A nanobody against a stress-response A/B barrel protein

The starting design is a 117-residue nanobody set against a largely helical face of a stress-response A/B barrel domain-containing protein from Legionellaceae. Every structure and binding outcome here is computed, and none is measured.

Target: MINHVVVLKFKLNLAESDINSALNQLGNLQEIIPSIKNFSCGSNCSPEQLNKGFTHAFVMTFDDLKGRDLYLEHPEHKRIATEVLVPMLENGLESVVVIDYQSK

Starting nanobody: EVQLVESGGGLVQPGGSLRLSCAASGGTSSTNSVGWFRQAPGKEREFVAAINTKYGVTAYADSVKGRFTISADNSKNTAYLQMNSLKPEDTAVYYCAKSQGRIGIDWGQGTLVTVSS

Co-folded model of the target and the binder:
């Protein structure tokens, strides 16, 4: 199982409802991208103060690398990323951290 | 720099068919995915269909499943959208899209499809 973990730094003046709407658009990709097996997202609730200014995360899961590639390359994912998410970030792609890992 | 040019739009009666083409030119694309979107008057642009040419995998919006077929000819750098059993609700400007780099997307200029009696 492949876990696609994305951590995001949104602009400070955005309403939480607008952020949730944008993240929900990513979650709705499950309707047209069958390789997405699960989606979760949320705001940082860690008490350790180690978030480095990053405010939100989402996780998608896939059965394999092919499924992950189909998501990454999908035009609707690219449209949402380019037109919805990136404009909401503090410093464009500098405000995105991505780790993909295989579950043991 | 990749340029995308759509063609094949026009006026067609309900139940009719059209075939749209999207020709890519002006550069080398490393992406494996081509998509079609549409925008009806007063509505947001919406996803229609996509093909990943590396894996041969297609995806469709629920509203067009069973009626539309996406295909690609890599030797011609061209993607096609065969639209059958057209309905008035399919009236829109149709755009092709191709991924650029890690996160970018290139859009064509659009071709108008009108489905009306």
């Amino acid at each position: 199982m492949i876990n696609h973990v994305v951590v995001l730094k949104f602009k400070l003046n955005l309403a939480e409802s607008d952020i949730n709407s944008a993240l929900n658009q990513l979650g709705n990709l499950q309707e047209i991208i069958p390789s997405i097996k699960n989606f979760s997202c949320g705001s940082n609730c860690s008490p350790e103060q180690l978030n480095k200014g990053f405010t939100h995360a989402f996780v998608m899961t896939f059965d394999d690398l092919k499924g992950r590639d189909l998501y990454l390359e999908h035009p609707e994912h690219k449209r949402i990323a380019t037109e919805v998410l990136v404009p909401m970030l503090e410093n464009g792609l500098e405000s995105v951290v991505v780790i993909d890992y295989q579950s043991k | 720099e990749v340029q995308l040019v759509e063609s094949g739009g026009g006026l067609v009666q309900p139940g009719g068919s059209l075939r749209l083409s999207c020709a890519a030119s002006g550069g080398t694309s490393s992406t494996n995915s081509v998509g079609w979107f549409r925008q009806a008057p007063g509505k947001e642009r919406e996803f229609v269909a996509a093909i990943n040419t590396k894996y041969g995998v297609t995806a469709y919006a629920d509203s067009v499943k069973g009626r539309f077929t996406i295909s690609a000819d890599n030797s011609k750098n061209t993607a096609y959208l065969q639209m059958n059993s057209l309905k008035p609700e399919d009236t829109a400007v149709y755009y092709c899209a191709k991924s650029q780099g890690r996160i970018g997307i290139d859009w064509g200029q659009g071709t108008l499809v009108t489905v009306s009696s």

Numbering runs sequentially along each chain, without an antibody scheme. The nanobody's CDR1 meets the target's Glu73 and Pro75, CDR2 lies against Lys66, Asp69 and Leu70, and CDR3 reaches Lys78, Thr82 and Leu93. Framework residues Phe37, Phe47 and Trp107 also touch the target. Each mutant alters the nanobody and is compared with the parent, the best design so far.

1. Glutamine goes in place of Gly35, a CDR1 residue that grazes the target's Pro75. The prediction is that this mutant binds far worse than the parent. No reliable pose emerges, probably because there is little room for a side chain so near Pro75.

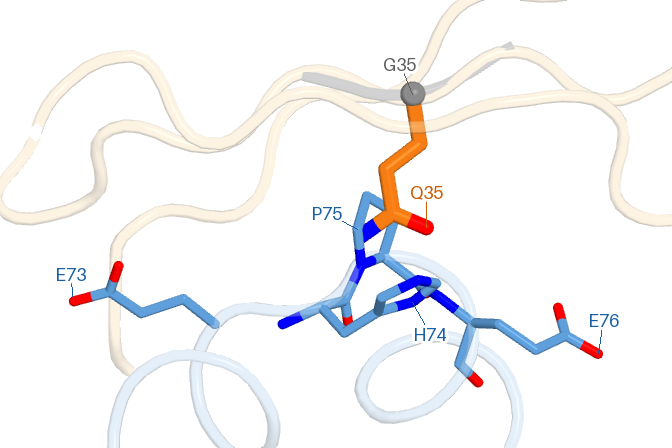
Glutamine in place of Gly35, overlaid on the parent's pose near Glu73, His74, Pro75 and Glu76, with the old residue gray, the new orange and the target blue. Each close-up shows one of several predicted models, with close polar atoms joined by dashes; some don't hold up in repeat predictions, and the text doesn't count them.

2. Aspartate goes in place of the same Gly35, beside the target's Pro75. This mutant comes out as likely far looser than the parent. Its placement is also uncertain, suggesting that even a shorter polar side chain crowds the spot.

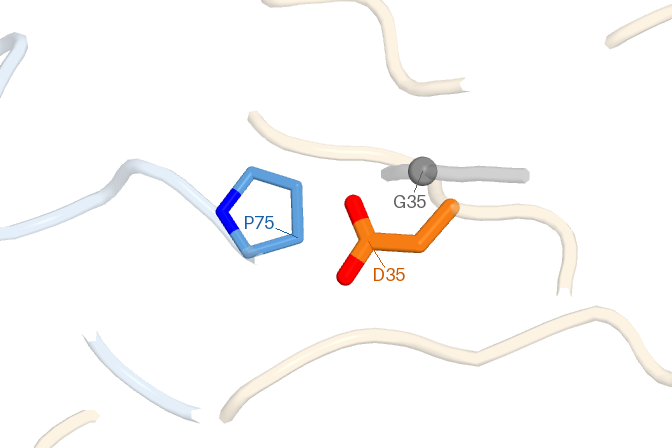
Aspartate in place of Gly35, with the target's Pro75.

3. Arginine goes in place of Ser99 in CDR3, which hydrogen-bonds to the target's Glu73 backbone and rests against Lys78. Computationally, the mutant compares very unfavorably with the parent. It finds no convincing pose; arginine may be too long for serine's niche, and brings positive charge near Lys78.

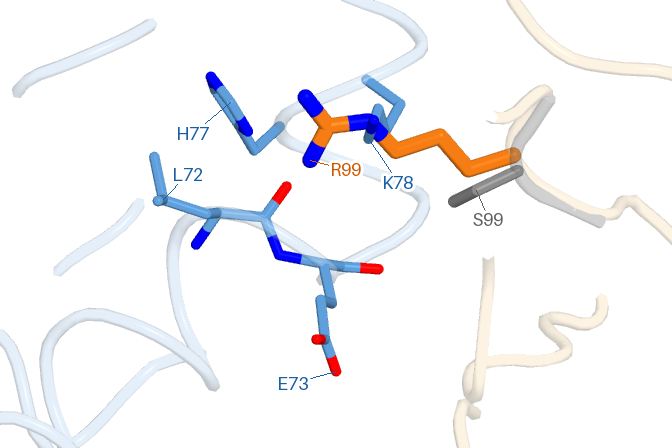
Arginine in place of Ser99, overlaid on the parent's pose near Leu72, Glu73, His77 and Lys78.

4. Proline goes in place of Tyr55 in CDR2, which lies against the target's Lys66, Asp69 and Leu70 and hydrogen-bonds to Asp69. This is one to drop, with far weaker predicted binding. The model cannot place it confidently. Proline removes the aromatic surface and may distort the loop.

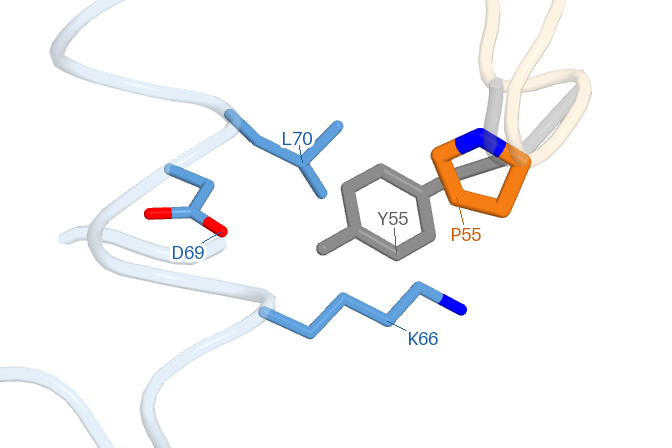
Proline in place of Tyr55, overlaid on the parent's pose near Lys66, Asp69 and Leu70.

5. Leucine goes in place of Ile105 in CDR3, which sits against the target's Pro75 and Lys78. Here the prediction is better binding, and the mutant becomes the parent. Leu105 keeps those contacts and adds Arg79, while the binder's Ile103 settles against Thr82. Branching farther from the backbone probably suits the aliphatic stems of Lys78 and Arg79.

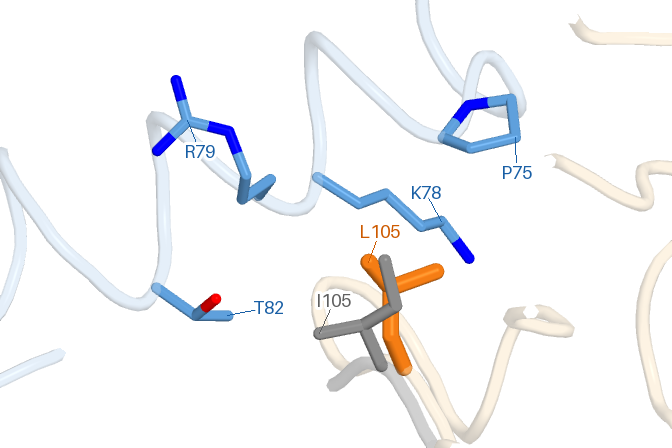
Leucine in place of Ile105, with the target's Pro75, Lys78, Arg79 and Thr82.

6. Threonine goes in place of Val34 in CDR1, which only brushes the target's Pro75. Modelled binding is on par with the parent, which stays. Threonine is equally peripheral and similar in shape, which may explain the tolerance. Elsewhere, the binder's Tyr55 picks up contact with Asp69 and Ser33 leaves Pro75.

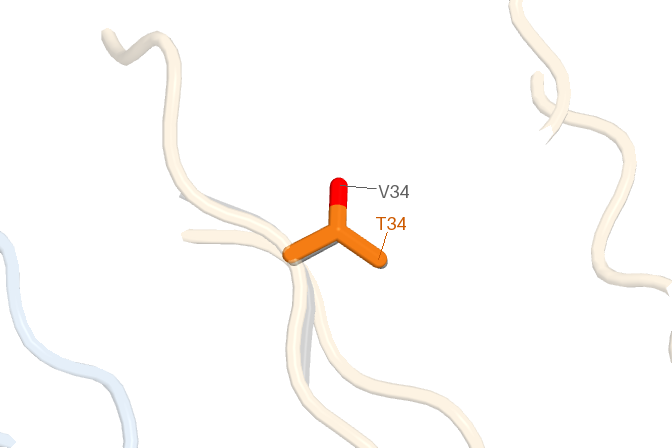
Threonine in place of Val34, with no target residue close enough to draw.

7. Leucine goes in place of Ile103 in CDR3, which contacts the target's Thr82 and Leu93. Computationally, it binds comparably, so the parent stands. Leu103 keeps Leu93 but lets go of Thr82; either hydrophobic shape seems acceptable here.

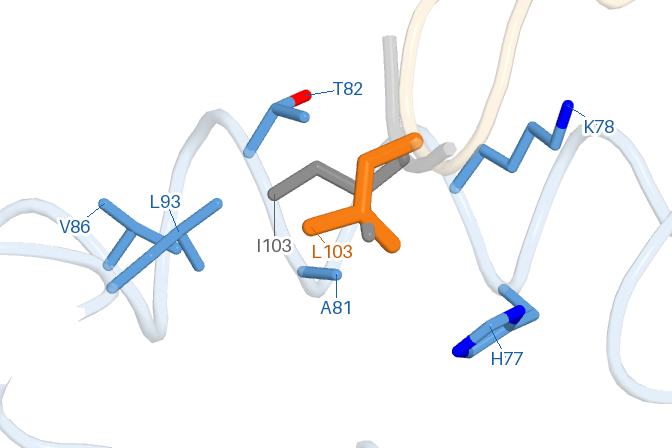
Leucine in place of Ile103, with target residues including Lys78, Ala81, Thr82, Val86 and Leu93.

8. This mutant has alanine in place of Thr31, lysine in place of Ser33 and serine in place of Gly101. Thr31 grazes the target's Lys78, Ser33 touches Pro75 and bonds to the Glu73 backbone, and Gly101's backbone bonds to Lys78. It is set aside, predicted to bind far worse. Ala31 makes no lasting contact, Lys33 merely leans on Glu73, and Ser101 hardly reaches Lys78. The lost hydrogen bonds may matter, but no substitution can be singled out.

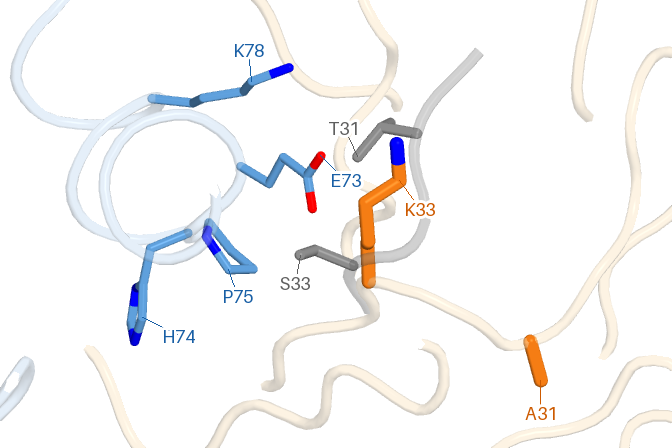
Lysine in place of Ser33 and alanine in place of Thr31, with the target's Glu73, His74, Pro75 and Lys78.

9. Proline goes in place of Asn52 in CDR2, which touches the target's Leu70 and hydrogen-bonds to Glu73. The prediction here is much worse binding. No dependable pose appears. Proline cannot donate that bond and may also bend CDR2 out of shape.

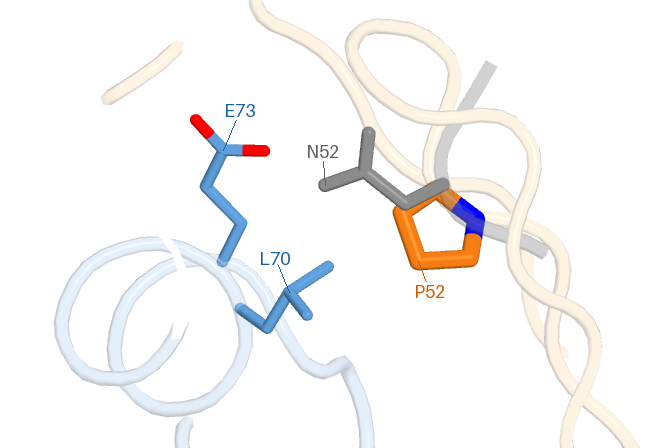
Proline in place of Asn52, with the target's Leu70 and Glu73.

10. Glycine goes in place of Tyr55, arginine in place of Ile103 and serine in place of Leu105. The old residues cover, respectively, the target's Lys66 and Leu70; Thr82 and Leu93; and Pro75, Lys78 and Arg79. The mutant is likely far looser than the parent. Its pose is unresolved, plausibly because so much nonpolar packing disappears together, though the blame cannot be divided.

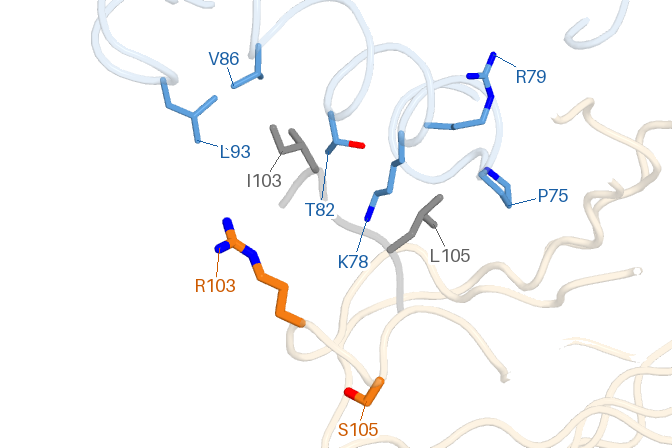
Arginine in place of Ile103 and serine in place of Leu105, overlaid on the parent's pose near Pro75, Lys78, Arg79, Thr82 and Leu93.

11. Tryptophan goes in place of Tyr55, which rests on the target's Lys66 and Leu70. Computed binding is comparable, and the parent stays. Trp55 holds Lys66 but not Leu70, and the binder's Asn52 loses its bond to Glu73. Another aromatic ring apparently serves about as well.

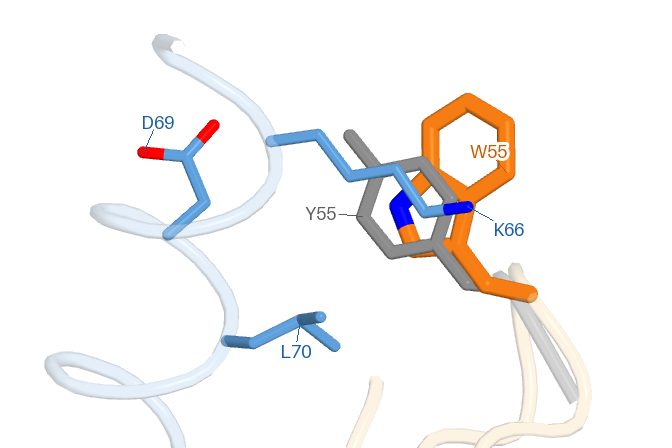
Tryptophan in place of Tyr55, with the target's Lys66, Asp69 and Leu70.

12. This mutant has leucine in place of Val57, glutamine in place of Gly101 and lysine in place of Leu105. Val57 touches the target's Leu70, Gly101's backbone bonds to Lys78, and Leu105 covers Pro75, Lys78 and Arg79. It is discarded, with far poorer predicted binding. There is no trustworthy pose. Lys105 could be repelled by Lys78 and Arg79, but its effect is not isolated.

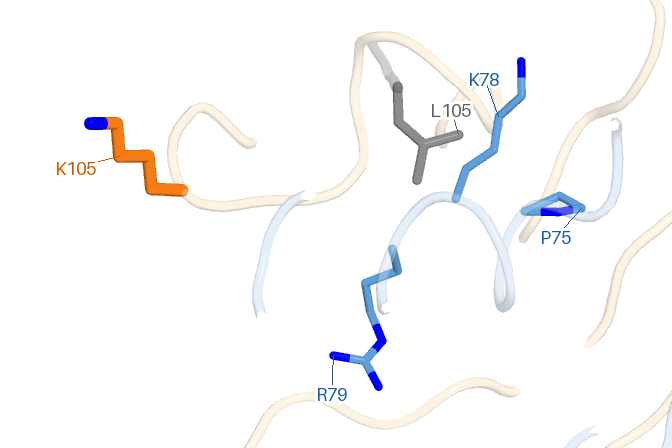
Lysine in place of Leu105, overlaid on the parent's pose near Pro75, Lys78 and Arg79.

13. Tyrosine goes in place of Thr31 in CDR1, which skims the target's Lys78. The prediction is about the same binding, leaving the parent unchanged. Tyr31 only brushes Glu73, so its bulk probably stays outside the main interface. The binder's Asn52 again loses its Glu73 bond, which therefore looks dispensable.

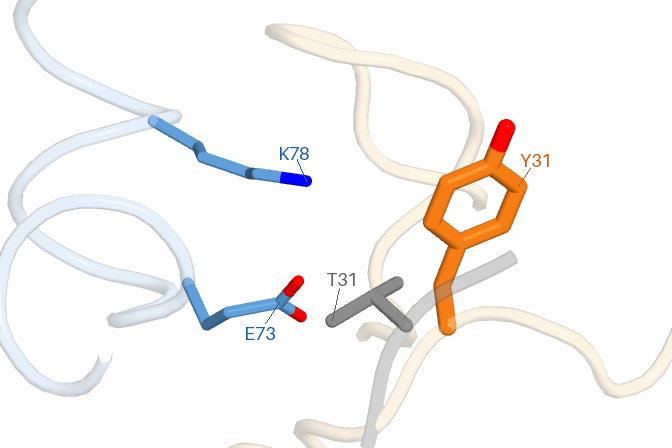
Tyrosine in place of Thr31, with the target's Glu73 and Lys78.

14. Proline goes in place of Tyr55 again, now with Leu105 present and the tyrosine against the target's Lys66 and Leu70. Modelled binding is far looser than the parent's. No firm pose forms, so Leu105 apparently cannot offset the change in CDR2.

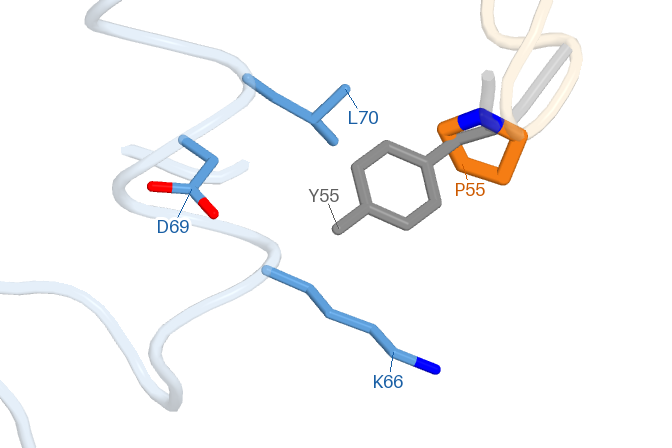
Proline in place of Tyr55, with the target's Lys66, Asp69 and Leu70.

15. Histidine goes in place of the binder's Asn32, lysine in place of Gly101 and leucine in place of Ile103. Asn32 now just grazes the target's Glu73, Gly101's backbone bonds to Lys78, and Ile103 touches Thr82 and Leu93. Computationally, this mutant compares favorably, and all three substitutions pass into the new parent. His32's backbone bonds to Glu73, Lys101 scarcely meets Lys78, and Leu103 shifts onto Ala81 and Thr82. The binder's Thr31 also meets Glu73, and Ser33 trades its bond to that residue's backbone for bonds from its own backbone and side chain. A closer CDR1 grip may explain the gain. Leu103 alone made no difference, but individual credit remains unsettled.

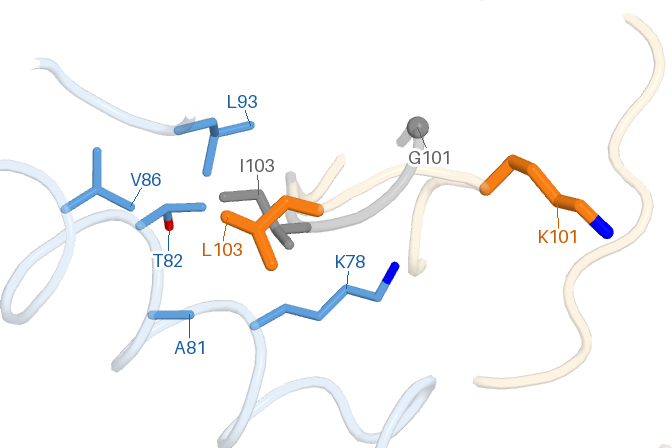
Leucine in place of Ile103 and lysine in place of Gly101, with the target's Lys78, Ala81, Thr82, Val86 and Leu93.

16. Threonine goes in place of Gly35, glutamine in place of Tyr55 and serine in place of Ala59. Gly35 brushes the target's Pro75, Tyr55 covers Lys66 and Leu70, and Ala59 touches the target's Ile32. The mutant is dropped, predicted to bind far worse. Yet Thr35 presses on Pro75, Gln55 keeps tyrosine's contacts and bonds to the Lys66 backbone, and Ser59 bonds to His74 and the Ile32 backbone. These gains do not explain the result. CDR1 loses its backbone bonds to Glu73, perhaps through crowding at position 35, though that is not tested alone here.

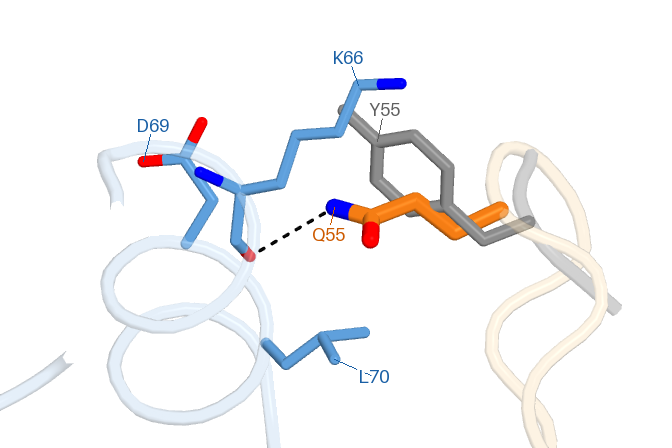
Glutamine in place of Tyr55, with the target's Lys66, Asp69 and Leu70.

17. Proline goes in place of Tyr55 in the current parent, where the ring still lies on the target's Lys66 and Leu70. The prediction is worse binding, though less drastically than before. Pro55 hardly touches Leu70, and the binder's His32 and Ser33 lose their newer bonds to Glu73. A salt bridge from framework Arg45 to the target's Glu83 apparently cannot compensate.

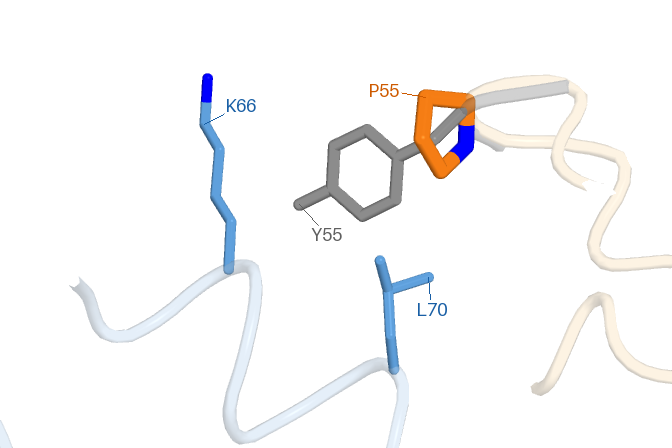
Proline in place of Tyr55, with the target's Lys66 and Leu70.

The best design is mutant 15, carrying His32, Lys101, Leu103 and Leu105. It is predicted to bind far better than the start, with a confidently modelled interface.

Final nanobody: EVQLVESGGGLVQPGGSLRLSCAASGGTSSTHSVGWFRQAPGKEREFVAAINTKYGVTAYADSVKGRFTISADNSKNTAYLQMNSLKPEDTAVYYCAKSQKRLGLDWGQGTLVTVSS

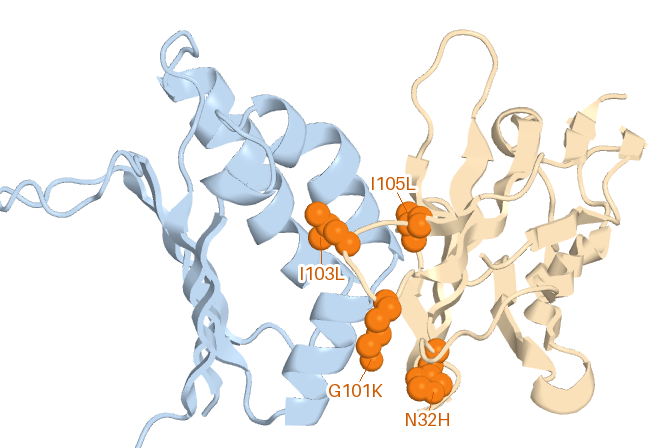
The final complex, with the target pale blue, the binder pale orange and side chains that differ from the start as orange spheres.

The predictions favor a binder that surrounds the target's Glu73 with hydrogen bonds, from the backbone at position 32 and small serines at 33 and 99, while the CDR3 backbone at 100 and 102 engages Lys78. Nonpolar packing supports this: leucine at 105 against Pro75, Lys78 and Arg79, leucine or isoleucine at 103 near Thr82, an aromatic ring at 55 against Lys66, and the untested framework Phe37 and Phe47 around His74 to Glu76. Positions 31 and 34 tolerate the changes tried singly. The models favor keeping glycine at 35 and avoiding arginine at 99 and proline at 52 or 55. Lysine at 33 and polar residues at 105 are also suspect, although they appear only alongside other substitutions.